Researcher: The target is a toxin from Mesorhizobium, possibly just one domain of it: MKRTVRFSPKANADLNGIWDYSLNQWGEERAEAYIRSIHSVITLIDRFPAIARNASDIRPGLLKYAVGSHVVYLRMNEQSIDVVRILHQQMDYPRHL

The starting design, our first baseline, is a 93-residue minibinder: MKEEELTVRLFVYEEDEDGDEHYVGSGNVKATVVVLEDGFLEIKNPKENPDIKKLVKEVVKTNGLPKDVRLSFFPFASSDSIVDLSAELLLKN

Modelled complex:
């Protein structure tokens, strides 16, 4: 059964920032494709949860997965995937939570 | 409960007969965004929103709304108040 994908307020702000940056650098078509690739990874994790890496050292039950230049941090529930943050790979996750 | 009309970037997906999702298009639309009790954001009554209906019709290219359309969105930043309330509720849950 397919879970609902939800984004926390900070994850929504992360997406907005990625959108603005990508739009200014590469234009709308490429910005759209990049955001789509992030969503596609989340959809893939819904079907194959084992591909996500354990991030419980940061918070209990947290998972992570790298896509492009970013890492998606998420939790999986029975009915939803809750995206907590989408941070650039160079960022220190604990300092940006 | 807090609601705010925001511009959102809406991504539209269509599910085929095998259950595979296909991206069909995106666009900016005005929508009422609701802060849920657990702090997450949701679009209020998306199927009744004329701007969303217009976008879906344009990108799906059908004579009616598809049964198996899934929407994903993020709001553009416009107000600190809805973000602050959503963050407070999320911390409680």
């Amino acid at each position: 059964m397919k879970r609902t994908v939800r984004f926390s307020p900070k994850a929504n702000a992360d997406l907005n920032g990625i959108w603005d940056y990508s739009l200014n650098q590469w234009g709308e078509e490429r910005a759209e494709a990049y955001i789509r690739s992030i969503h596609s990874v989340i959809t893939l994790i819904d079907r194959f949860p084992a591909i996500a890496r354990n991030a419980s050292d940061i918070r209990p039950g947290l998972l992570k997965y790298a896509v492009g230049s970013h890492v998606v941090y998420l939790r999986m529930n029975e009915q939803s995937i809750d995206v907590v943050r989408i941070l650039h790979q160079q960022m220190d996750y604990p300092r940006h939570l | 409960m807090k609601e705010e009309e925001l511009t959102v970037r809406l991504f539209v997906y269509e599910e085929d007969e095998d259950g595979d999702e296909h991206y069909v298009g995106s666009g900016n639309v005005k929508a009422t965004v609701v802060v849920l009790e657990d702090g997450f954001l949701e679009i209020k009554n998306p199927k009744e929103n004329p701007d969303i209906k217009k976008l879906v019709k344009e990108v799906v290219k059908t004579n009616g709304l598809p049964k198996d359309v899934r929407l994903s969105f993020f709001p553009f930043a416009s107000s600190d108040s809805i973000v602050d309330l959503s963050a407070e509720l999320l911390l409680k849950n």

How does it sit?

Modeller: All the structures and outcomes here are computed predictions, judged at the interface, and none is measured. The binder lays its strands across the target's helices. Binder R9 forms salt bridges with target E28 and E32, while binder F11, Y13 and Y23 cover the helix carrying E32, I35, R36 and H39. Binder F74, P75 and F76 meet the helix running through N12 and W19. Binder F40 rests against target R6, F7, S8 and D82.

Researcher: Would F11D with L90I be predicted to help or hurt the interaction?

Modeller: Hurt, badly. Binder F11, on the first strand, lies against target E32 and I35, whereas L90, in the second helix, only grazes S8 and P9. The variant has no reliable placement. Putting a carboxylate beside E32 in place of a nonpolar ring is the likelier cause, though the changes come together.

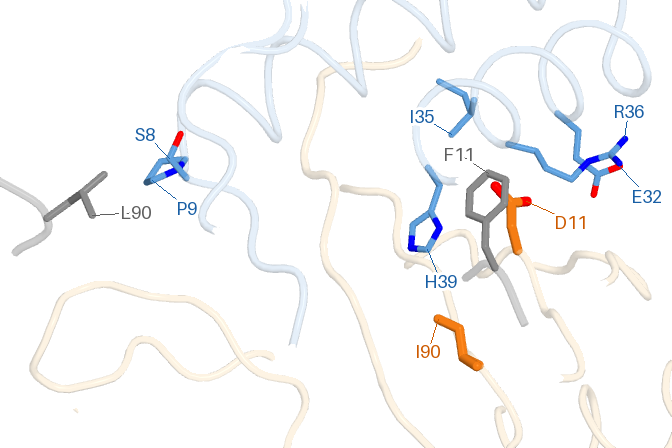
F11D and L90I laid onto the earlier pose near target S8, P9, E32 and I35, with old side chains gray, new ones orange and target residues blue. In every panel, a dashed line is a polar contact in that particular model; the text counts only contacts that most of the models share.

Researcher: Are S26F, V35Q and F74M together expected to increase affinity?

Modeller: No, a decrease is expected. Binder position 26 trades its hydrogen bond to target E32 for contact with W19, L23 and E28, and the new Q35 just brushes target P9. Binder M74 keeps L15 and N16 but loses W19. The pose shifts, and binder R9 leaves E28 and E32 for the target's D20. Disrupting the polar network around E32 may outweigh the new packing.

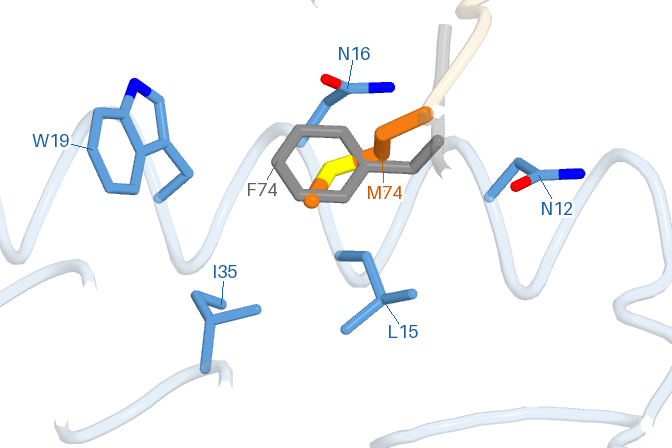
F74M beside target L15, N16 and W19.

Researcher: Where does the F11N and Y23N variant land relative to the baseline?

Modeller: Far below it in predicted binding, with no dependable pose. In the baseline, binder F11 covers target E32 and I35, and Y23, on the neighbouring strand, hydrogen-bonds to E32 and leans on R36. Asparagines are probably too short and polar to replace that aromatic surface.

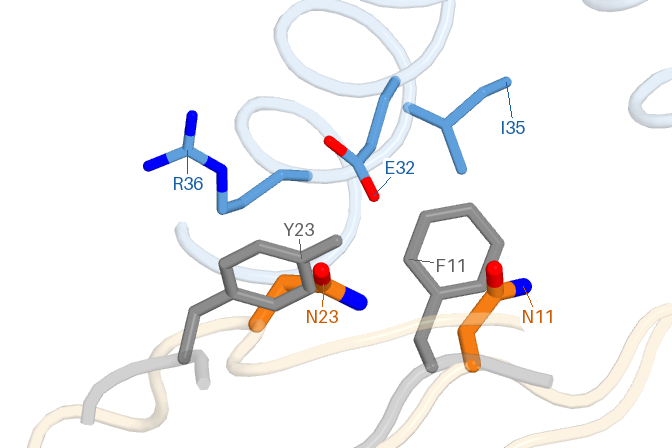
F11N and Y23N laid onto the earlier pose, with target E32, I35 and R36.

Researcher: What is your verdict on Y13Q with D20Q: a help, a hindrance or neither?

Modeller: A predicted hindrance. Binder Y13 both presses against target H39 and hydrogen-bonds to it, while glutamine hardly reaches it. Neutralising binder D20 removes its salt bridge to target R47. The pose shifts too, and either loss could account for the drop.

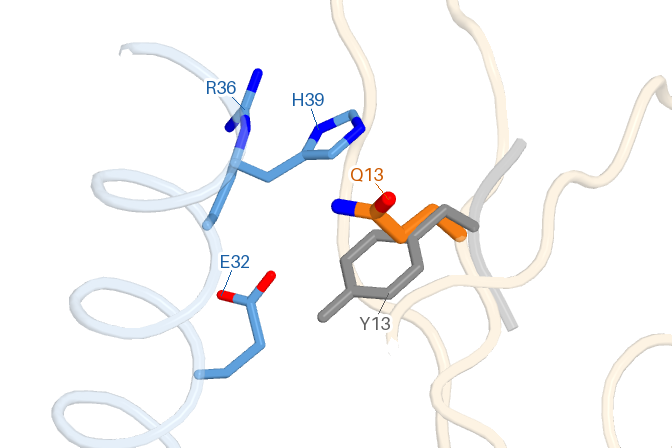
Y13Q near target H39, with the old binder laid onto the new pose.

Researcher: Does R9L with R70M weaken predicted binding?

Modeller: Yes, greatly, and the complex has no trustworthy arrangement. Binder R9 lies against target W19 while pairing with E28 and E32, and leucine cannot form those salt bridges. R70, on the fourth strand, only skims target T43, so I suspect position 9 more.

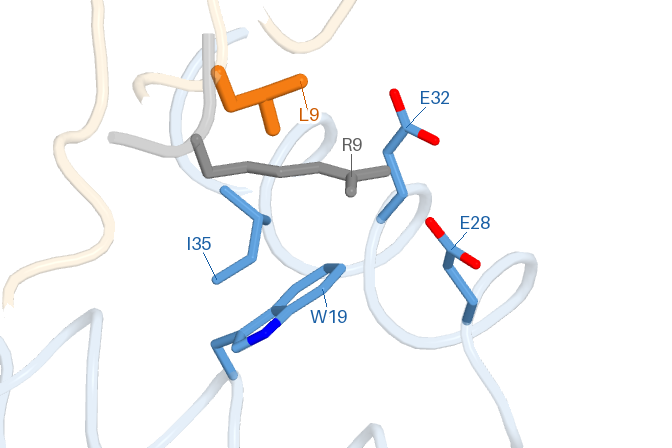
R9L with target W19, E28, E32 and I35.

Researcher: Would swapping the baseline for the E21Y and F76Y variant improve our design?

Modeller: No, it is a predicted setback. Binder position 21 goes from a faint touch on target T43 to faint touches on K2 and T43. In the binder's loop, F76 sits against target W19, but tyrosine only grazes W19 and N16. The added hydroxyl may suit that spot poorly, though the contacts don't settle the cause.

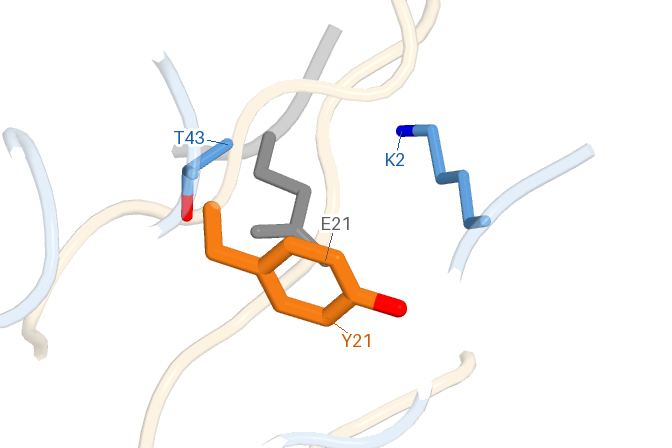
E21Y near target K2 and T43.

Researcher: Would Y13S, Y23Q and F40V together help or hurt?

Modeller: Hurt, severely, in the prediction, which finds no convincing pose. The binder gives up Y13 at target H39, Y23 at E32 and R36, and F40 at R6, F7, S8 and D82. Smaller side chains presumably leave these patches uncovered, but I can't apportion the damage.

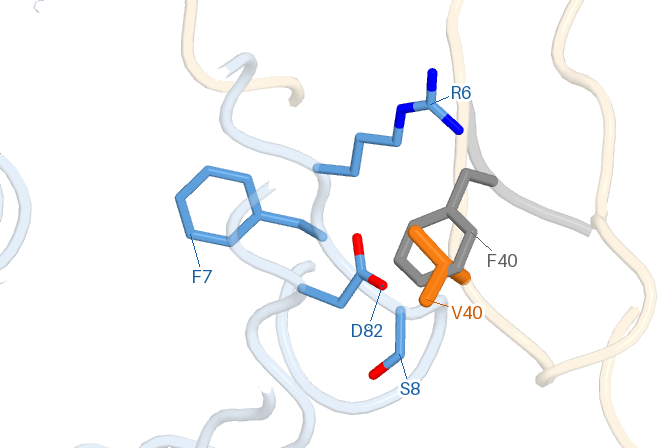
F40V beside target R6, F7, S8 and D82.

Researcher: Is the combination of D20Y, E21D and F74G expected to raise affinity?

Modeller: No, it is expected to fall. Binder Y20 exchanges the salt bridge to target R47 for packing against M1, K2, D46 and R47, and D21 gains a salt bridge to K2 and a backbone hydrogen bond to T43. But glycine at 74 abandons target L15, N16 and W19. The pose shifts, breaking the bond from binder P75 to N16, among others. The gains seemingly don't repay the uncovered hydrophobic patch.

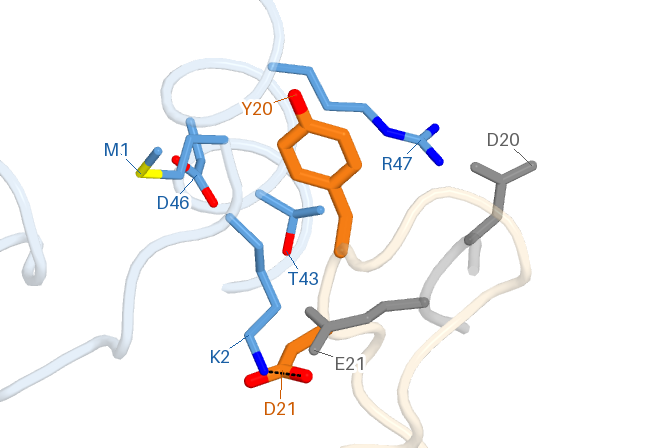
D20Y and E21D near target K2, T43, D46 and R47, with the old binder laid onto the new pose.

Researcher: Where does G25D with F73L land against the baseline?

Modeller: Far below, as modelled, without a credible pose. Binder G25 has no lasting target contact and F73 only brushes target F7 and N12, so the contacts don't explain it. Both sit in strands and might support the binder's own fold.

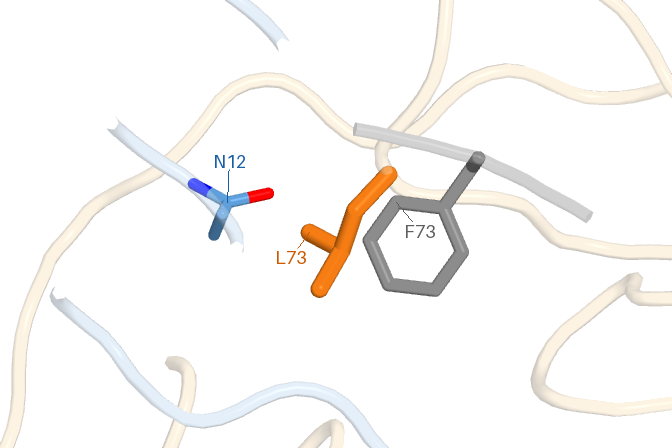
F73L near target N12.

Researcher: Are D20W, F40D and P75L together a help, a hindrance or neither?

Modeller: A major hindrance, by prediction, leaving the placement uncertain. Binder D20 can no longer pair with target R47, and a carboxylate replaces the F40 ring near the target's acidic D82. Leucine also displaces binder P75, which nestles against N12 and makes a backbone hydrogen bond to N16. Any of these could be costly.

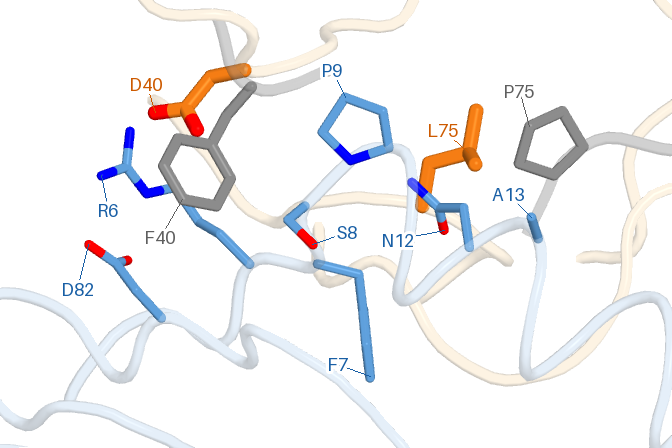
F40D and P75L laid onto the earlier pose, near target R6, F7, N12 and D82.

Researcher: Does combining R9D, Y13W and D38Q weaken binding?

Modeller: Yes, it is predicted to, and the binder docks differently. Binder D9 holds no target residue, W13 moves from H39 to the patch around F7, and Q38 trades a salt bridge with R6 for a backbone hydrogen bond to W19. Repulsion between D9 and target E28 and E32 may disfavor the original pose.

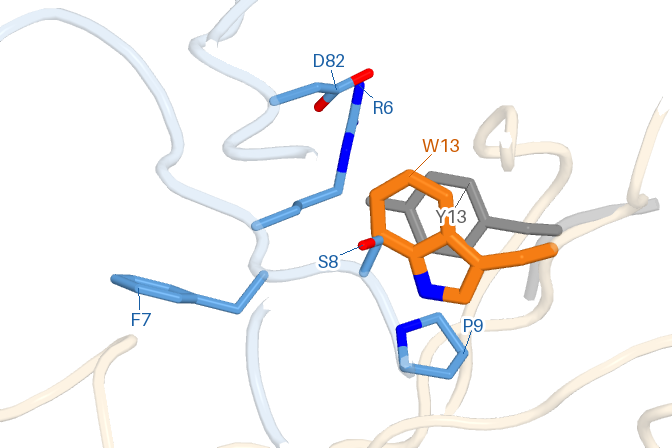
Y13W near target R6, F7, S8, P9 and D82, with the old binder laid onto the new pose.

Researcher: Would moving to the R9E and F40L variant be an improvement?

Modeller: No, a large setback is predicted, with no settled pose. Glutamate at binder position 9 would face target E28 and E32 with the same charge. Leucine at 40 stays hydrophobic but lacks the flat ring that lies across R6, F7 and S8. Both are plausible causes.

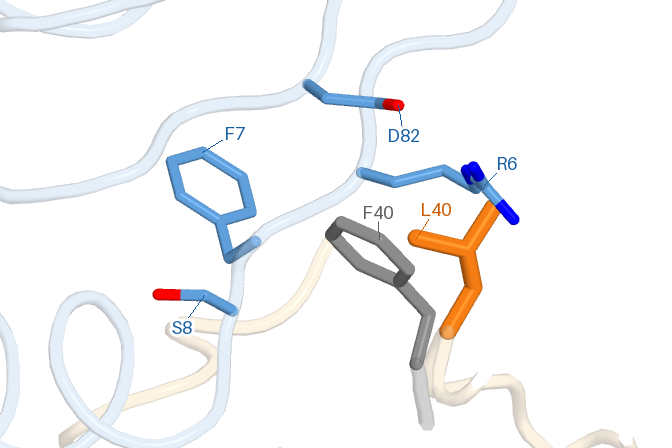
F40L laid onto the earlier pose, with target R6, F7, S8 and D82.

Researcher: Would S72Y with F76I help or hurt?

Modeller: Help, by a large predicted margin, and this becomes the baseline. Binder S72, on the fourth strand, scarcely reaches target F7 and H39, whereas tyrosine settles against V5 and H39. Binder I76 loses W19 and only skims N16. I infer that the tyrosine supplies the gain by filling space the serine leaves empty, though it isn't tried alone.

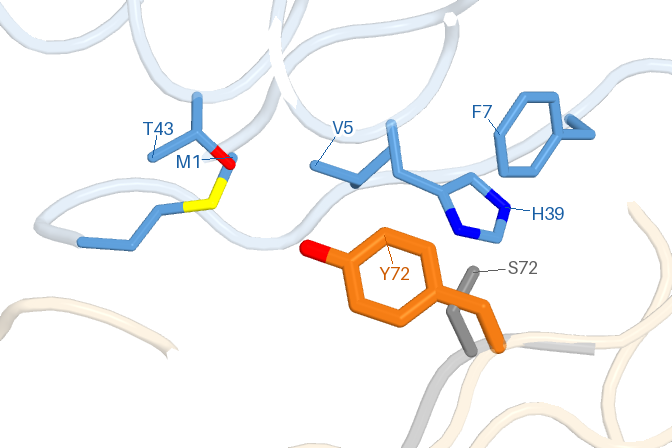
S72Y among target V5, F7, H39 and T43.

Researcher: Are F74M, I76F and L90K together expected to increase affinity?

Modeller: Yes, an increase is expected, and all three carry forward with Y72. Binder M74 keeps target L15 and W19 while releasing N12 and N16, and the restored F76 regains W19. Binder K90 gives up the leucine's contact with P9. Elsewhere, binder L41 gains a backbone-to-backbone hydrogen bond with target F7, and E21 settles against T43. Recovering the ring at W19 may contribute. F74M also appears in an earlier, weaker design, so it can't simply take the credit.

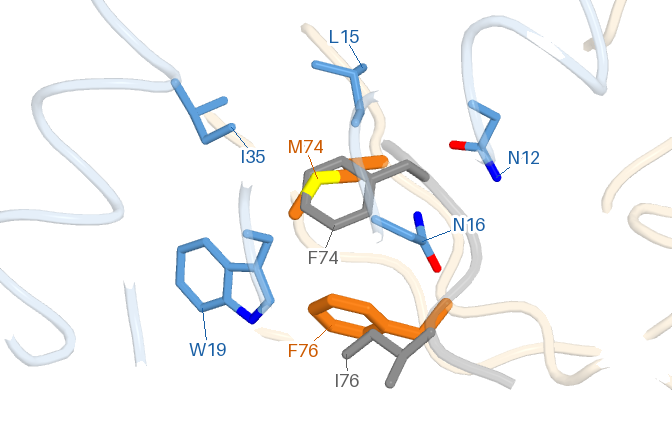
F74M and I76F beside target N12, L15, N16 and W19.

Researcher: Where does P66T with A77S land relative to this baseline?

Modeller: About on par in predicted binding, so the baseline stays. Both are binder loop positions. Position 66 stays clear of the target either way, and serine at 77 only adds a faint touch on target N12 to the one on N16.

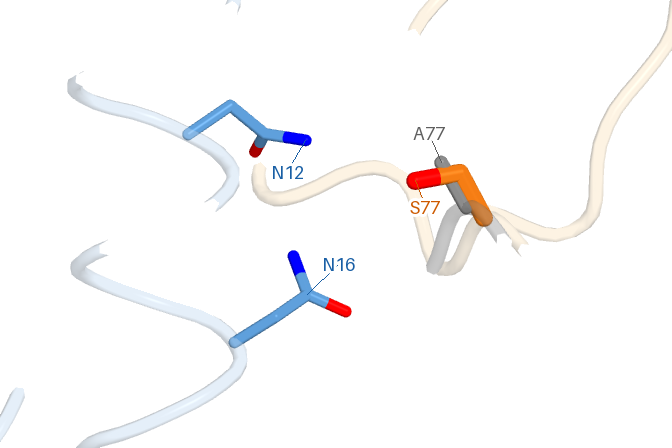
A77S near target N12 and N16.

Researcher: What is your verdict on E21S with M74P?

Modeller: A large predicted hindrance, with a different pose. Binder position 21 loses its hydrogen bond and packing at target T43 and bonds to the backbone of M1 instead. Position 74 leaves L15 and W19 for V5 and F7. Proline lacks methionine's reach and a backbone NH, so it may both uncover that patch and distort the strand.

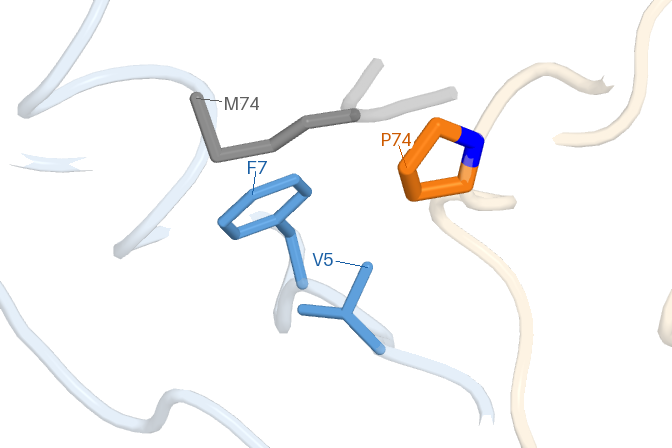
M74P near target V5 and F7, with the old binder laid onto the new pose.

Researcher: Does P75R with S86W weaken binding?

Modeller: Yes, sharply, in the prediction. Binder P75 fits against target N12 and makes backbone hydrogen bonds to N12 and N16, while arginine merely brushes that helix. Position 86 has no stable target contact in either design. The pose shifts, separating binder F11 from H39, E15 from K2 and E21 from T43. Proline's compact ring probably holds the backbone where those bonds can form.

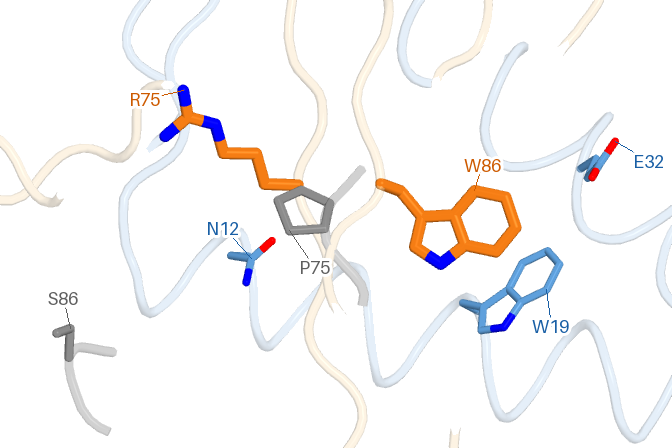
P75R and S86W with target N12, W19 and E32, and the old binder laid onto the new pose.

Researcher: Which design is best overall?

Modeller: The one carrying S72Y, F74M and L90K, with F76 back as it began. It is predicted to bind far better than the start, and its modelled interface is confident: MKEEELTVRLFVYEEDEDGDEHYVGSGNVKATVVVLEDGFLEIKNPKENPDIKKLVKEVVKTNGLPKDVRLYFMPFASSDSIVDLSAELKLKN

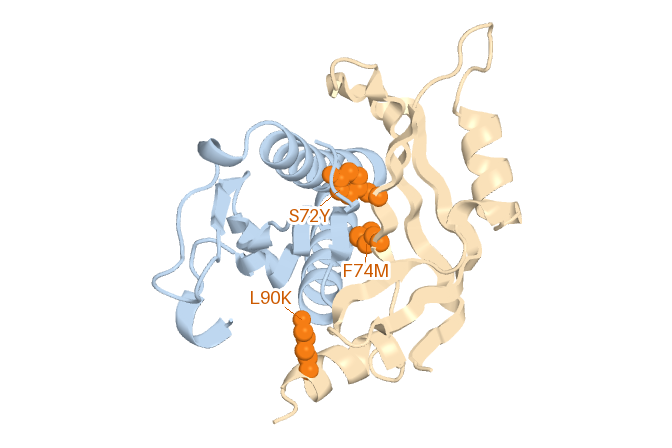
The whole final complex, with the target pale blue, the binder pale orange and side chains that differ from the start as orange spheres.

Researcher: So what does this target want from a binder?

Modeller: The predictions favor a broad aromatic face held by complementary charges, though the changes come in groups, so single assignments are inferences. Binder F11, Y13 and Y23 cover the target helix from E32 to H39, and F40 covers R6 through S8. Tyrosine at 72 reaches target V5, F7, H39 and I42 and hydrogen-bonds to T43. The L15 and W19 patch suits a sizeable hydrophobic residue at binder position 74, with proline at 75 and probably phenylalanine at 76.

For charge, they favor arginine at binder position 9 facing target E28 and E32, with acids facing R47, R6 and K2. They disfavor acids at binder positions 9, 11 and 40, shrinking the interface aromatics to short or polar side chains, and glycine or proline at 74. Even binder G25 and F73, with little target contact, are safer left alone.